The starting design was a 125-residue nanobody, modelled against the eukaryotic large ribosomal subunit protein eL38.

Target sequence: MPKQIHEIKDFLLTARRKDARTVKIKKNKDMVKFKVRCSKYLYTLCVSDFEKADKLKQSLPPGLSVQDL

Starting nanobody: QVQLQESGGGLVQAGGSLRLSCAASGGTSSIKWVGWFRQAPGKEREFVAASLPALDVPYYADSVRGRFTISRDNAKNTVYLEMNSLKPEDTAVYYCAASLSYKIDYPRPSDYGFWGQGTQVTVSS

Predicted structure:
Amino acid sequence: MPKQIHEIKDFLLTARRKDARTVKIKKNKDMVKFKVRCSKYLYTLCVSDFEKADKLKQSLPPGLSVQDL
Amino acid sequence: QVQLQESGGGLVQAGGSLRLSCAASGGTSSIKWVGWFRQAPGKEREFVAASLPALDVPYYADSVRGRFTISRDNAKNTVYLEMNSLKPEDTAVYYCAASLSYKIDYPRPSDYGFWGQGTQVTVSS
């Protein structure tokens, strides 16, 4: 079941988890969705500020597989 | 090059408060992460707090969460560490550190390329 994250800081914490594997990024007209896949759950953050979304993409922890869709 | 200078350390009684400052100069617009670390005698340097200013995001070690606050004054290129409810276990030399890279493991000292000289904080019982 997908789980929603509401704050950037919590998404980055989730992306730092040892069981975090991939991050998928999808830009829509109004927002950018970031989805981090962990062992049991897919965690989703929606970012409406495109400049913040770009900085978040640059700030993802090293070692993740990032798929920019 | 980026230079960092800590100040504000000192002697304080348990339960007291201090505010540390980290003044940055030399290419400060390139700084992406600012971190605070501390080192007690005979121990390894440990993570205290970090800030990612571009996203206005703070992080804290579990041992200081709720007691310490990282903040900044962009006009002064200064990052602060407000320390409340201090305990003798908080006694250490506190270091400010900076990274020019967005992609770091923020609690890892080796991911920070620039360091201050440190400021001593001593908490008496």
């Amino acid at each position: 079941m997908p789980k929603q994250i509401h704050e950037i800081k919590d998404f980055l914490l989730t992306a730092r988890r040892k069981d975090a594997r991939t991050v998928k990024i999808k830009k829509n007209k109004d927002m950018v969705k970031f989805k981090v896949r962990c062992s049991k759950y897919l965690y989703t953050l929606c970012v409406s500020d495109f400049e913040k979304a770009d900085k978040l993409k640059q700030s993802l922890p090293p070692g993740l597989s990032v798929q920019d869709l | 090059q980026v230079q960092l200078q800590e100040s504000g350390g000192g002697l304080v009684q348990a339960g007291g408060s201090l505010r540390l400052s980290c003044a940055a100069s030399g290419g400060t617009s390139s700084i992406k992460w600012v971190g605070w670390f501390r080192q007690a005698p005979g121990k390894e340097r440990e993570f205290v707090a970090a800030s990612l200013p571009a996203l206005d995001v703070p992080y804290y070690a579990d041992s200081v969460r709720g007691r310490f606050t990282i903040s900044r004054d962009n006009a002064k290129n200064t990052v602060y560490l407000e320390m409340n409810s201090l305990k003798p276990e908080d006694t250490a030399v506190y270091y400010c550190a900076a990274s020019l890279s967005y992609k770091i493991d923020y609690p890892r000292p080796s991911d920070y390329g620039f360091w201050g000289q440190g400021t001593q904080v001593t908490v008496s019982s």

Residues are numbered sequentially along each chain, not by an antibody scheme. All structures here were computed, so every effect on binding is a prediction rather than a measurement.

The nanobody sat across two helical stretches of the target. From CDR2, Ala54 and Leu55 met target Lys55 and its surroundings, while Val57 and Tyr59 lay against target Lys9. From CDR3, Tyr102 and Lys103 lay near target Gln58, and Asp105 formed a salt bridge with target Arg16, which Tyr106 and Pro107 also touched.

## Step 1: Y102R

Tyr102 in CDR3 rested against target Gln58 and Ser59. Our model suggested that Y102R hindered recognition of the target. The variant could not be placed reliably, perhaps because a flexible, charged chain was a poor substitute for a flat ring.

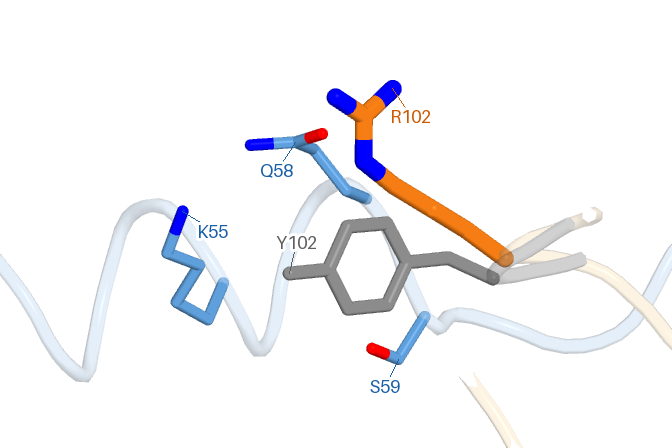
Y102R overlaid on the earlier pose near target Lys55, Gln58 and Ser59, with the old side chain gray, the new one orange and target residues blue. The close-ups each come from a single predicted structure, whose polar contacts are dashed; the discussion ignores those that don't recur across predictions.

## Step 2: K103V and P107W

In CDR3, Lys103 hydrogen-bonded to the backbone of target Lys57 and Leu60, and Pro107 touched target Arg16. Were the binder to take on both mutations, the predicted result would be a large loss of binding. No dependable pose emerged, and either change could have been responsible.

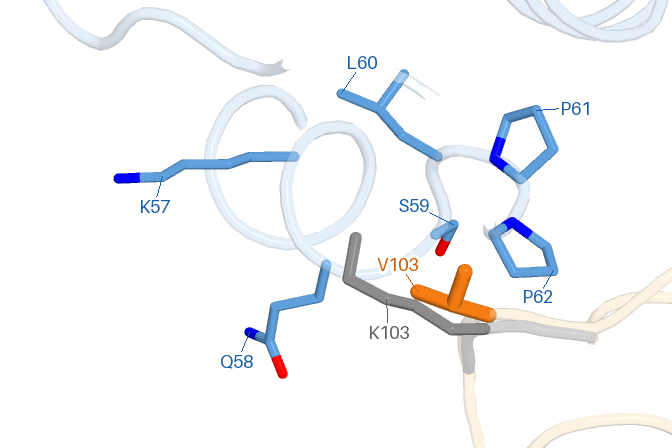
K103V overlaid on the earlier pose, beside target Lys57 through Pro62.

## Step 3: Y106F

Tyr106 in CDR3 touched only target Arg16. The Y106F variant looked like a better binder than the starting design in the model, and was kept. Phe106 reached target Leu13 as well, suggesting that a ring without the polar hydroxyl settled more easily against this greasy helix face.

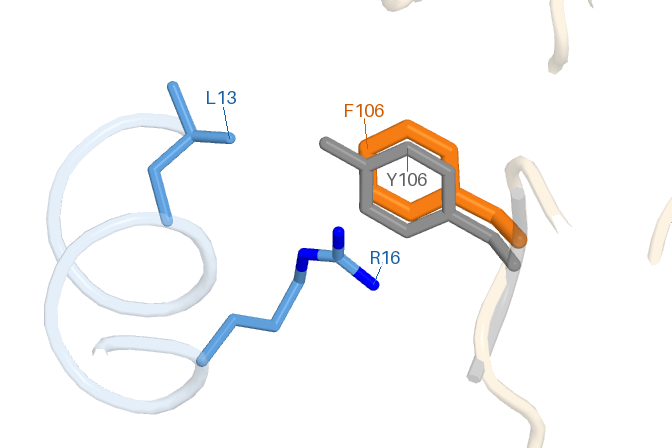
Y106F with target Leu13 and Arg16.

## Step 4: K103G and F106W

Lys103 now hydrogen-bonded to the backbone of target Leu60 and lay against Pro61 and Pro62, while Phe106 covered target Leu13 and Arg16. The double variant was predicted to bind more strongly, and both mutations were carried forward.

Gly103 made a backbone-to-backbone hydrogen bond with target Gln58, and Trp106 extended to target Leu12. Glycine may have let the loop approach closely while the larger ring buried more hydrophobic surface, but their contributions could not be separated.

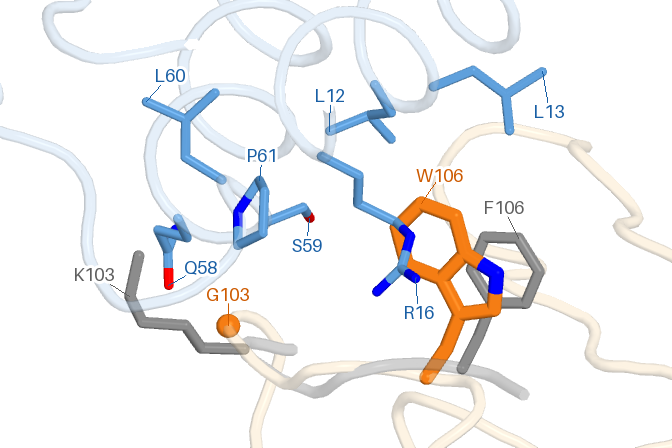
K103G and F106W with target Leu12, Leu13, Arg16 and Gln58 through Pro61.

## Step 5: Y59L and Y102I

Tyr59 in CDR2 lay against target Lys9 and Leu13 and hydrogen-bonded to the Lys9 backbone. Tyr102 touched target Lys55, Gln58 and Ser59. Judged against the best design so far, the double variant's predicted hold was looser.

Leu59 lacked the hydrogen bond, Ile102 fell short of target Lys55, and Gly103 lost its bond to target Gln58. Trp106 gained target Pro61, which apparently did not make up for replacing both rings.

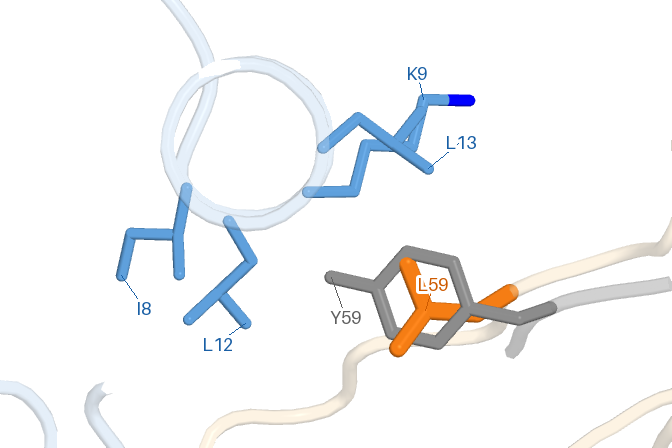
Y59L with target Ile8, Lys9, Leu12 and Leu13.

## Step 6: G103P and P107L

Gly103 held the backbone bond to target Gln58, and Pro107 touched target Arg16. Engineered into the best design so far, these mutations sharply loosened predicted binding, leaving no trustworthy pose. Proline restricts the backbone and has no amide hydrogen to donate, which might have mattered at 103, though P107L could also have been the cause.

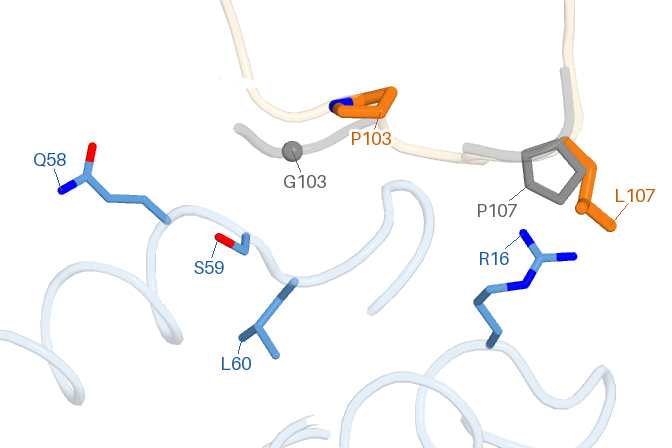
G103P and P107L overlaid on the earlier pose, with target Arg16, Gln58, Ser59 and Leu60.

## Step 7: G103L and I104L

Beside Gly103 and its bond to target Gln58, Ile104 only grazed target Pro61 and Pro62. Our model suggested that leucines at both positions severely hindered recognition. The complex became too uncertain to read, although crowding where the loop ran close to the target was one possibility.

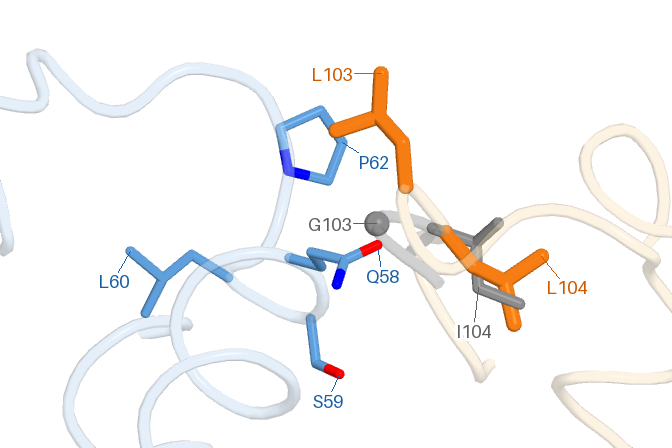
G103L and I104L overlaid on the earlier pose, with target Gln58, Ser59, Leu60 and Pro62.

## Step 8: L55M

Leu55 in CDR2 nestled among target Ile8, Lys52, Lys55 and Leu56. Were the binder to take on L55M, the expected result would be a large loss of binding. The model found no convincing pose. Methionine is also hydrophobic, so this site probably depended on leucine's compact, branched shape.

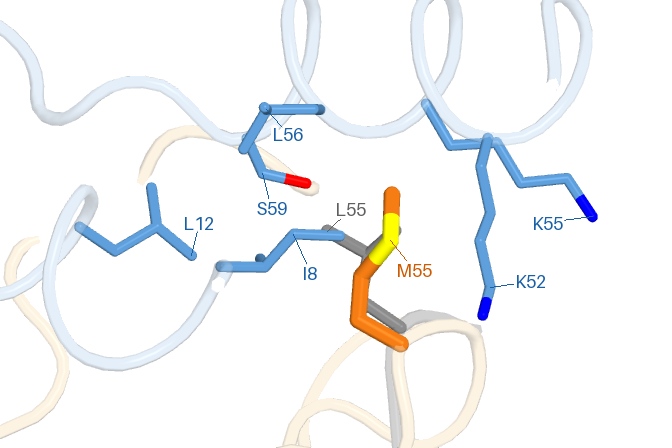
L55M with target Ile8, Leu12, Lys52, Lys55, Leu56 and Ser59.

## Step 9: D56G

Asp56 in CDR2 made no consistent contact with the target. The D56G variant looked like a worse binder in the model than the best design so far. Gly56 made none either, so contacts did not explain the result. The loop may have become floppier, or lost some attraction to the lysine-rich target.

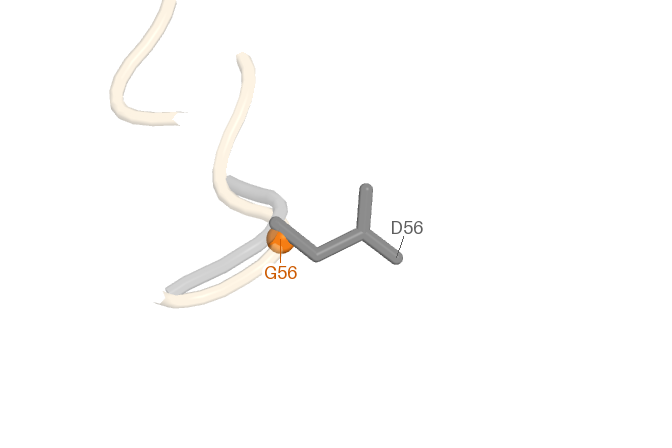
D56G, with no target residue close enough to draw.

## Step 10: D111G

Asp111 in CDR3 likewise had no lasting target contact. The D111G variant was predicted to bind less strongly. Gly111 stayed clear of the target, but Trp106 lost touch with target Leu12, hinting that the aspartate helped position the loop.

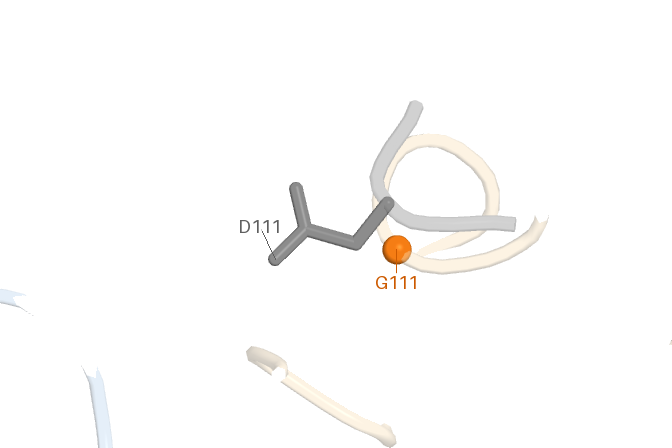
D111G, with no target residue near enough to show.

## Step 11: Y102I

This step changed Tyr102 alone, where it lay along target Lys55, Gln58 and Ser59. Against the best design so far, the Y102I variant's computed hold was far looser. It had no reliable pose, suggesting that a small branched chain could not replace the broad ring. Why it fared less badly alongside Y59L was unclear.

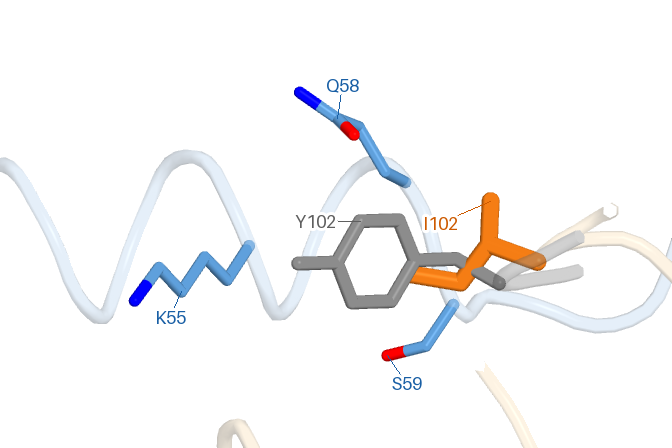
Y102I with target Lys55, Gln58 and Ser59.

## Step 12: L52Q and Y102L

Leu52 in CDR2 brushed target Leu12 and Ser59, and Tyr102 met target Lys55, Gln58 and Ser59. Introduced together, the mutations greatly loosened predicted binding, and the pose became uncertain. That fitted a preference for a ring at 102, but placing polar glutamine near target Leu12 may also have hurt.

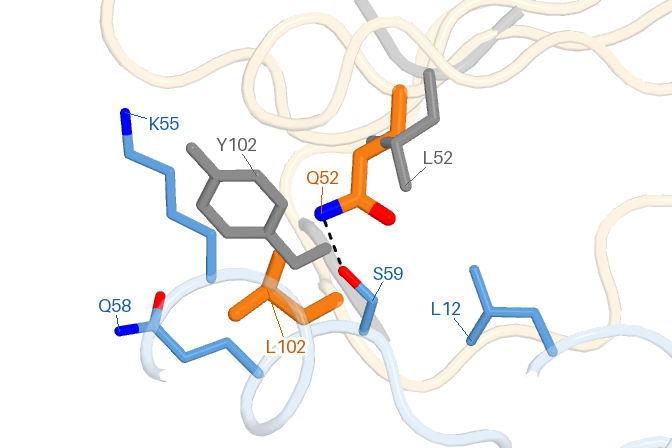
Y102L and L52Q with target Leu12, Lys55, Gln58 and Ser59.

## Step 13: P58T

Pro58 in CDR2 had no persistent contact with the target. Our model suggested that P58T enhanced recognition, and it joined the best design so far. The backbone of Thr58 hydrogen-bonded to target Lys9. Removing proline's ring probably freed the main chain to turn toward that partner.

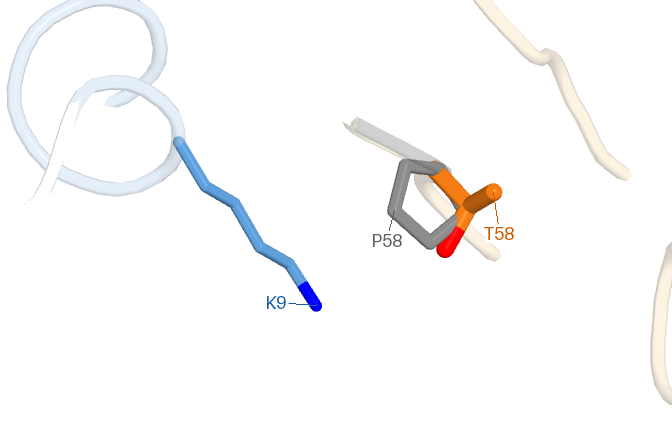
P58T with target Lys9.

## Step 14: W106L

Trp106 spanned target Leu12, Leu13 and Arg16. Were the binder to take on W106L, the predicted result would be a steep loss of binding.

Leu106 touched only target Arg16. Although the Ile104 backbone gained a hydrogen bond to that arginine, Val57 lost target Ile8 and Tyr59 lost target Lys9. The large ring therefore seemed to help seat CDR2 as well as cover its own patch.

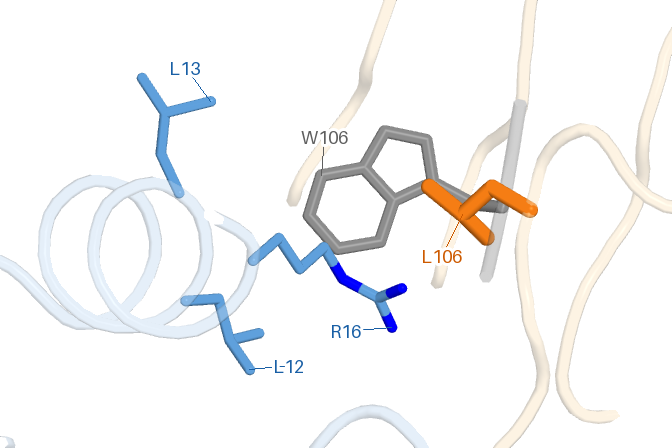
W106L with target Leu12, Leu13 and Arg16.

## Step 15: W106Y and D111G

Trp106 covered the same patch, and Asp111 now lightly touched target Pro62. The double variant looked like a worse binder in the model than the best design so far.

Tyr106 reached only target Arg16, as in the starting design, and both Gly111 and Asp105 were out of contact with target Pro62. D111G had already scored poorly alone, so the tyrosine's share was uncertain.

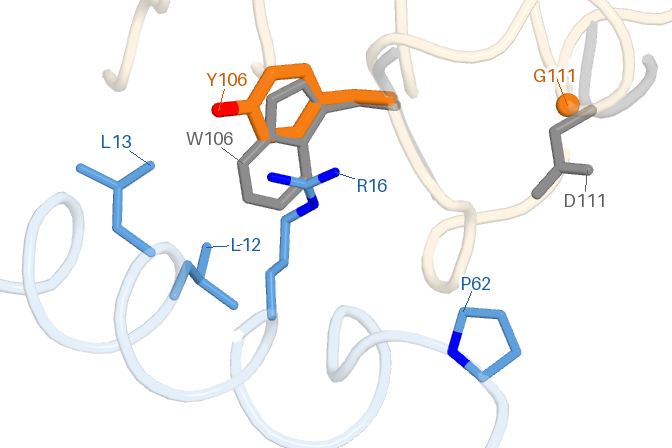
W106Y and D111G with target Leu12, Leu13, Arg16 and Pro62.

## Step 16: Y59F and P107G

Tyr59 touched target Lys9 and Leu13 and hydrogen-bonded to the Lys9 backbone, while Pro107 leaned on target Arg16. The double variant was predicted to bind more strongly, and both mutations were kept.

Phe59 gave up the hydrogen bond but added target Leu12. Gly107 only skimmed target Arg16, and Val57 lost target Ile8. A less polar ring may have suited the leucines, or glycine may have relaxed CDR3, but neither was tested alone.

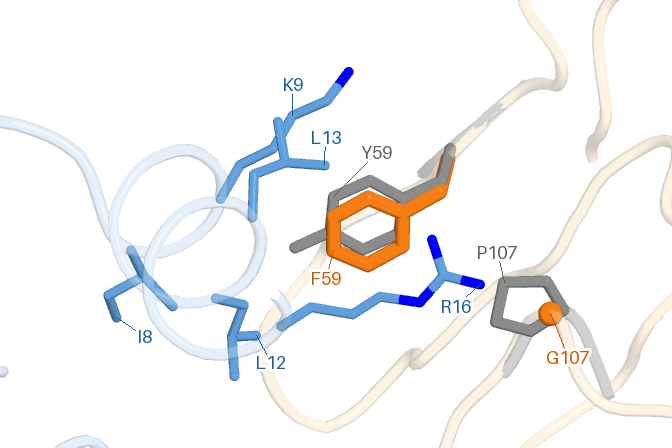
Y59F and P107G with target Ile8, Lys9, Leu12, Leu13 and Arg16.

## Step 17: D105P and W106Y

Asp105 formed the salt bridge with target Arg16 and touched Pro62, while Trp106 covered target Leu12, Leu13 and Arg16. Judged against the best design so far, the double variant's predicted hold was much looser.

Pro105 offered target Arg16 a backbone hydrogen bond instead, and Tyr106 again missed the leucines. Val57 regained target Ile8, but losing charge pairing and hydrophobic cover together probably outweighed that.

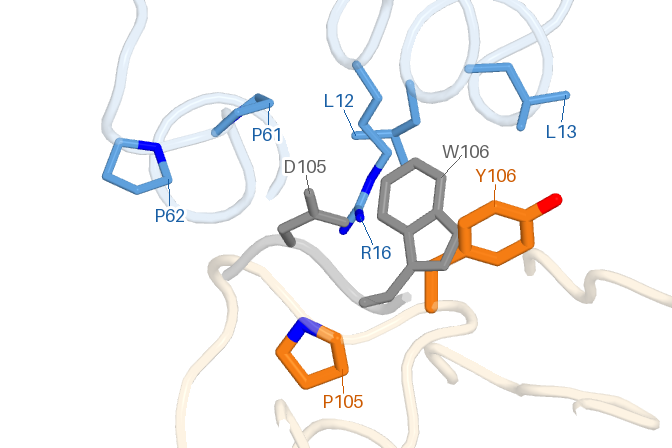
W106Y and D105P with target Leu12, Leu13, Arg16, Pro61 and Pro62.

## Step 18: I104W

Ile104 sat in light contact with target Leu60, Pro61 and Pro62. Engineered into the best design so far, I104W greatly loosened modelled binding.

Yet Trp104 pressed against those residues and target Arg16, and Val57 picked up target Ile8. The added contacts did not explain the loss, though the bulky ring may have strained the loop.

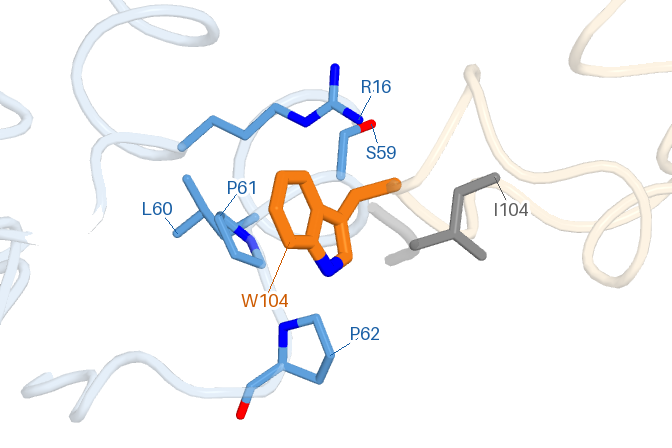
I104W with target Arg16 and Ser59 through Pro62.

## Step 19: L55D

Leu55 still sat among target Ile8, Lys52, Lys55 and Leu56. Our model suggested that L55D badly hindered recognition, and it gave no credible pose. Despite the nearby lysines, the site probably needed a fitted hydrocarbon chain, and burying a carboxylate beside isoleucine and leucine is costly.

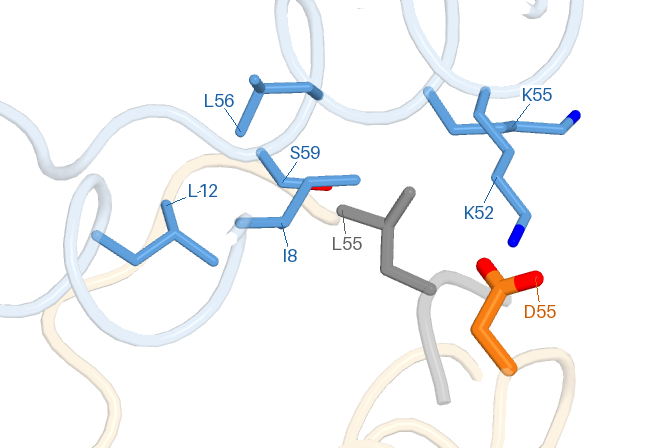
L55D overlaid on the earlier pose, with target Ile8, Leu12, Lys52, Lys55, Leu56 and Ser59.

## What the target wants

The best design overall came from step 16 and carried P58T, Y59F, K103G, Y106W and P107G. It was predicted to bind far better than the start, with a confidently modelled interface.

Final nanobody: QVQLQESGGGLVQAGGSLRLSCAASGGTSSIKWVGWFRQAPGKEREFVAASLPALDVTFYADSVRGRFTISRDNAKNTVYLEMNSLKPEDTAVYYCAASLSYGIDWGRPSDYGFWGQGTQVTVSS

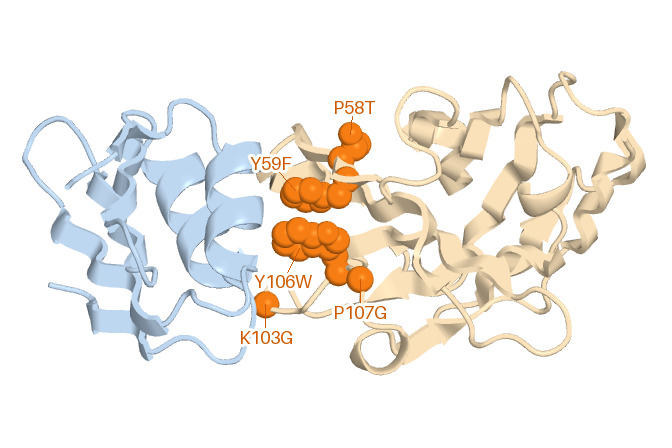
The whole final complex, with the target pale blue, the binder pale orange and side chains that differ from the start as orange spheres.

The predictions favored aromatic cover for target Leu12 and Leu13, supplied by binder Trp106 and Phe59, with Asp105 pairing with target Arg16. On the other helix, they favored binder Leu55 tucked beside target Leu56 and Tyr102 along target Gln58 and Ser59. Backbone hydrogen bonds, from binder Thr58 to target Lys9 and binder Gly103 to target Gln58, completed the interface. Gly103, Trp106, Phe59 and Gly107 arrived in pairs, so their individual benefits were less certain.

The predictions argued against methionine or aspartate at binder position 55, arginine or aliphatic chains at 102, tryptophan at 104, and leucine or tyrosine at 106. They also favored keeping binder Asp56 and Asp111, even though these hardly met the target.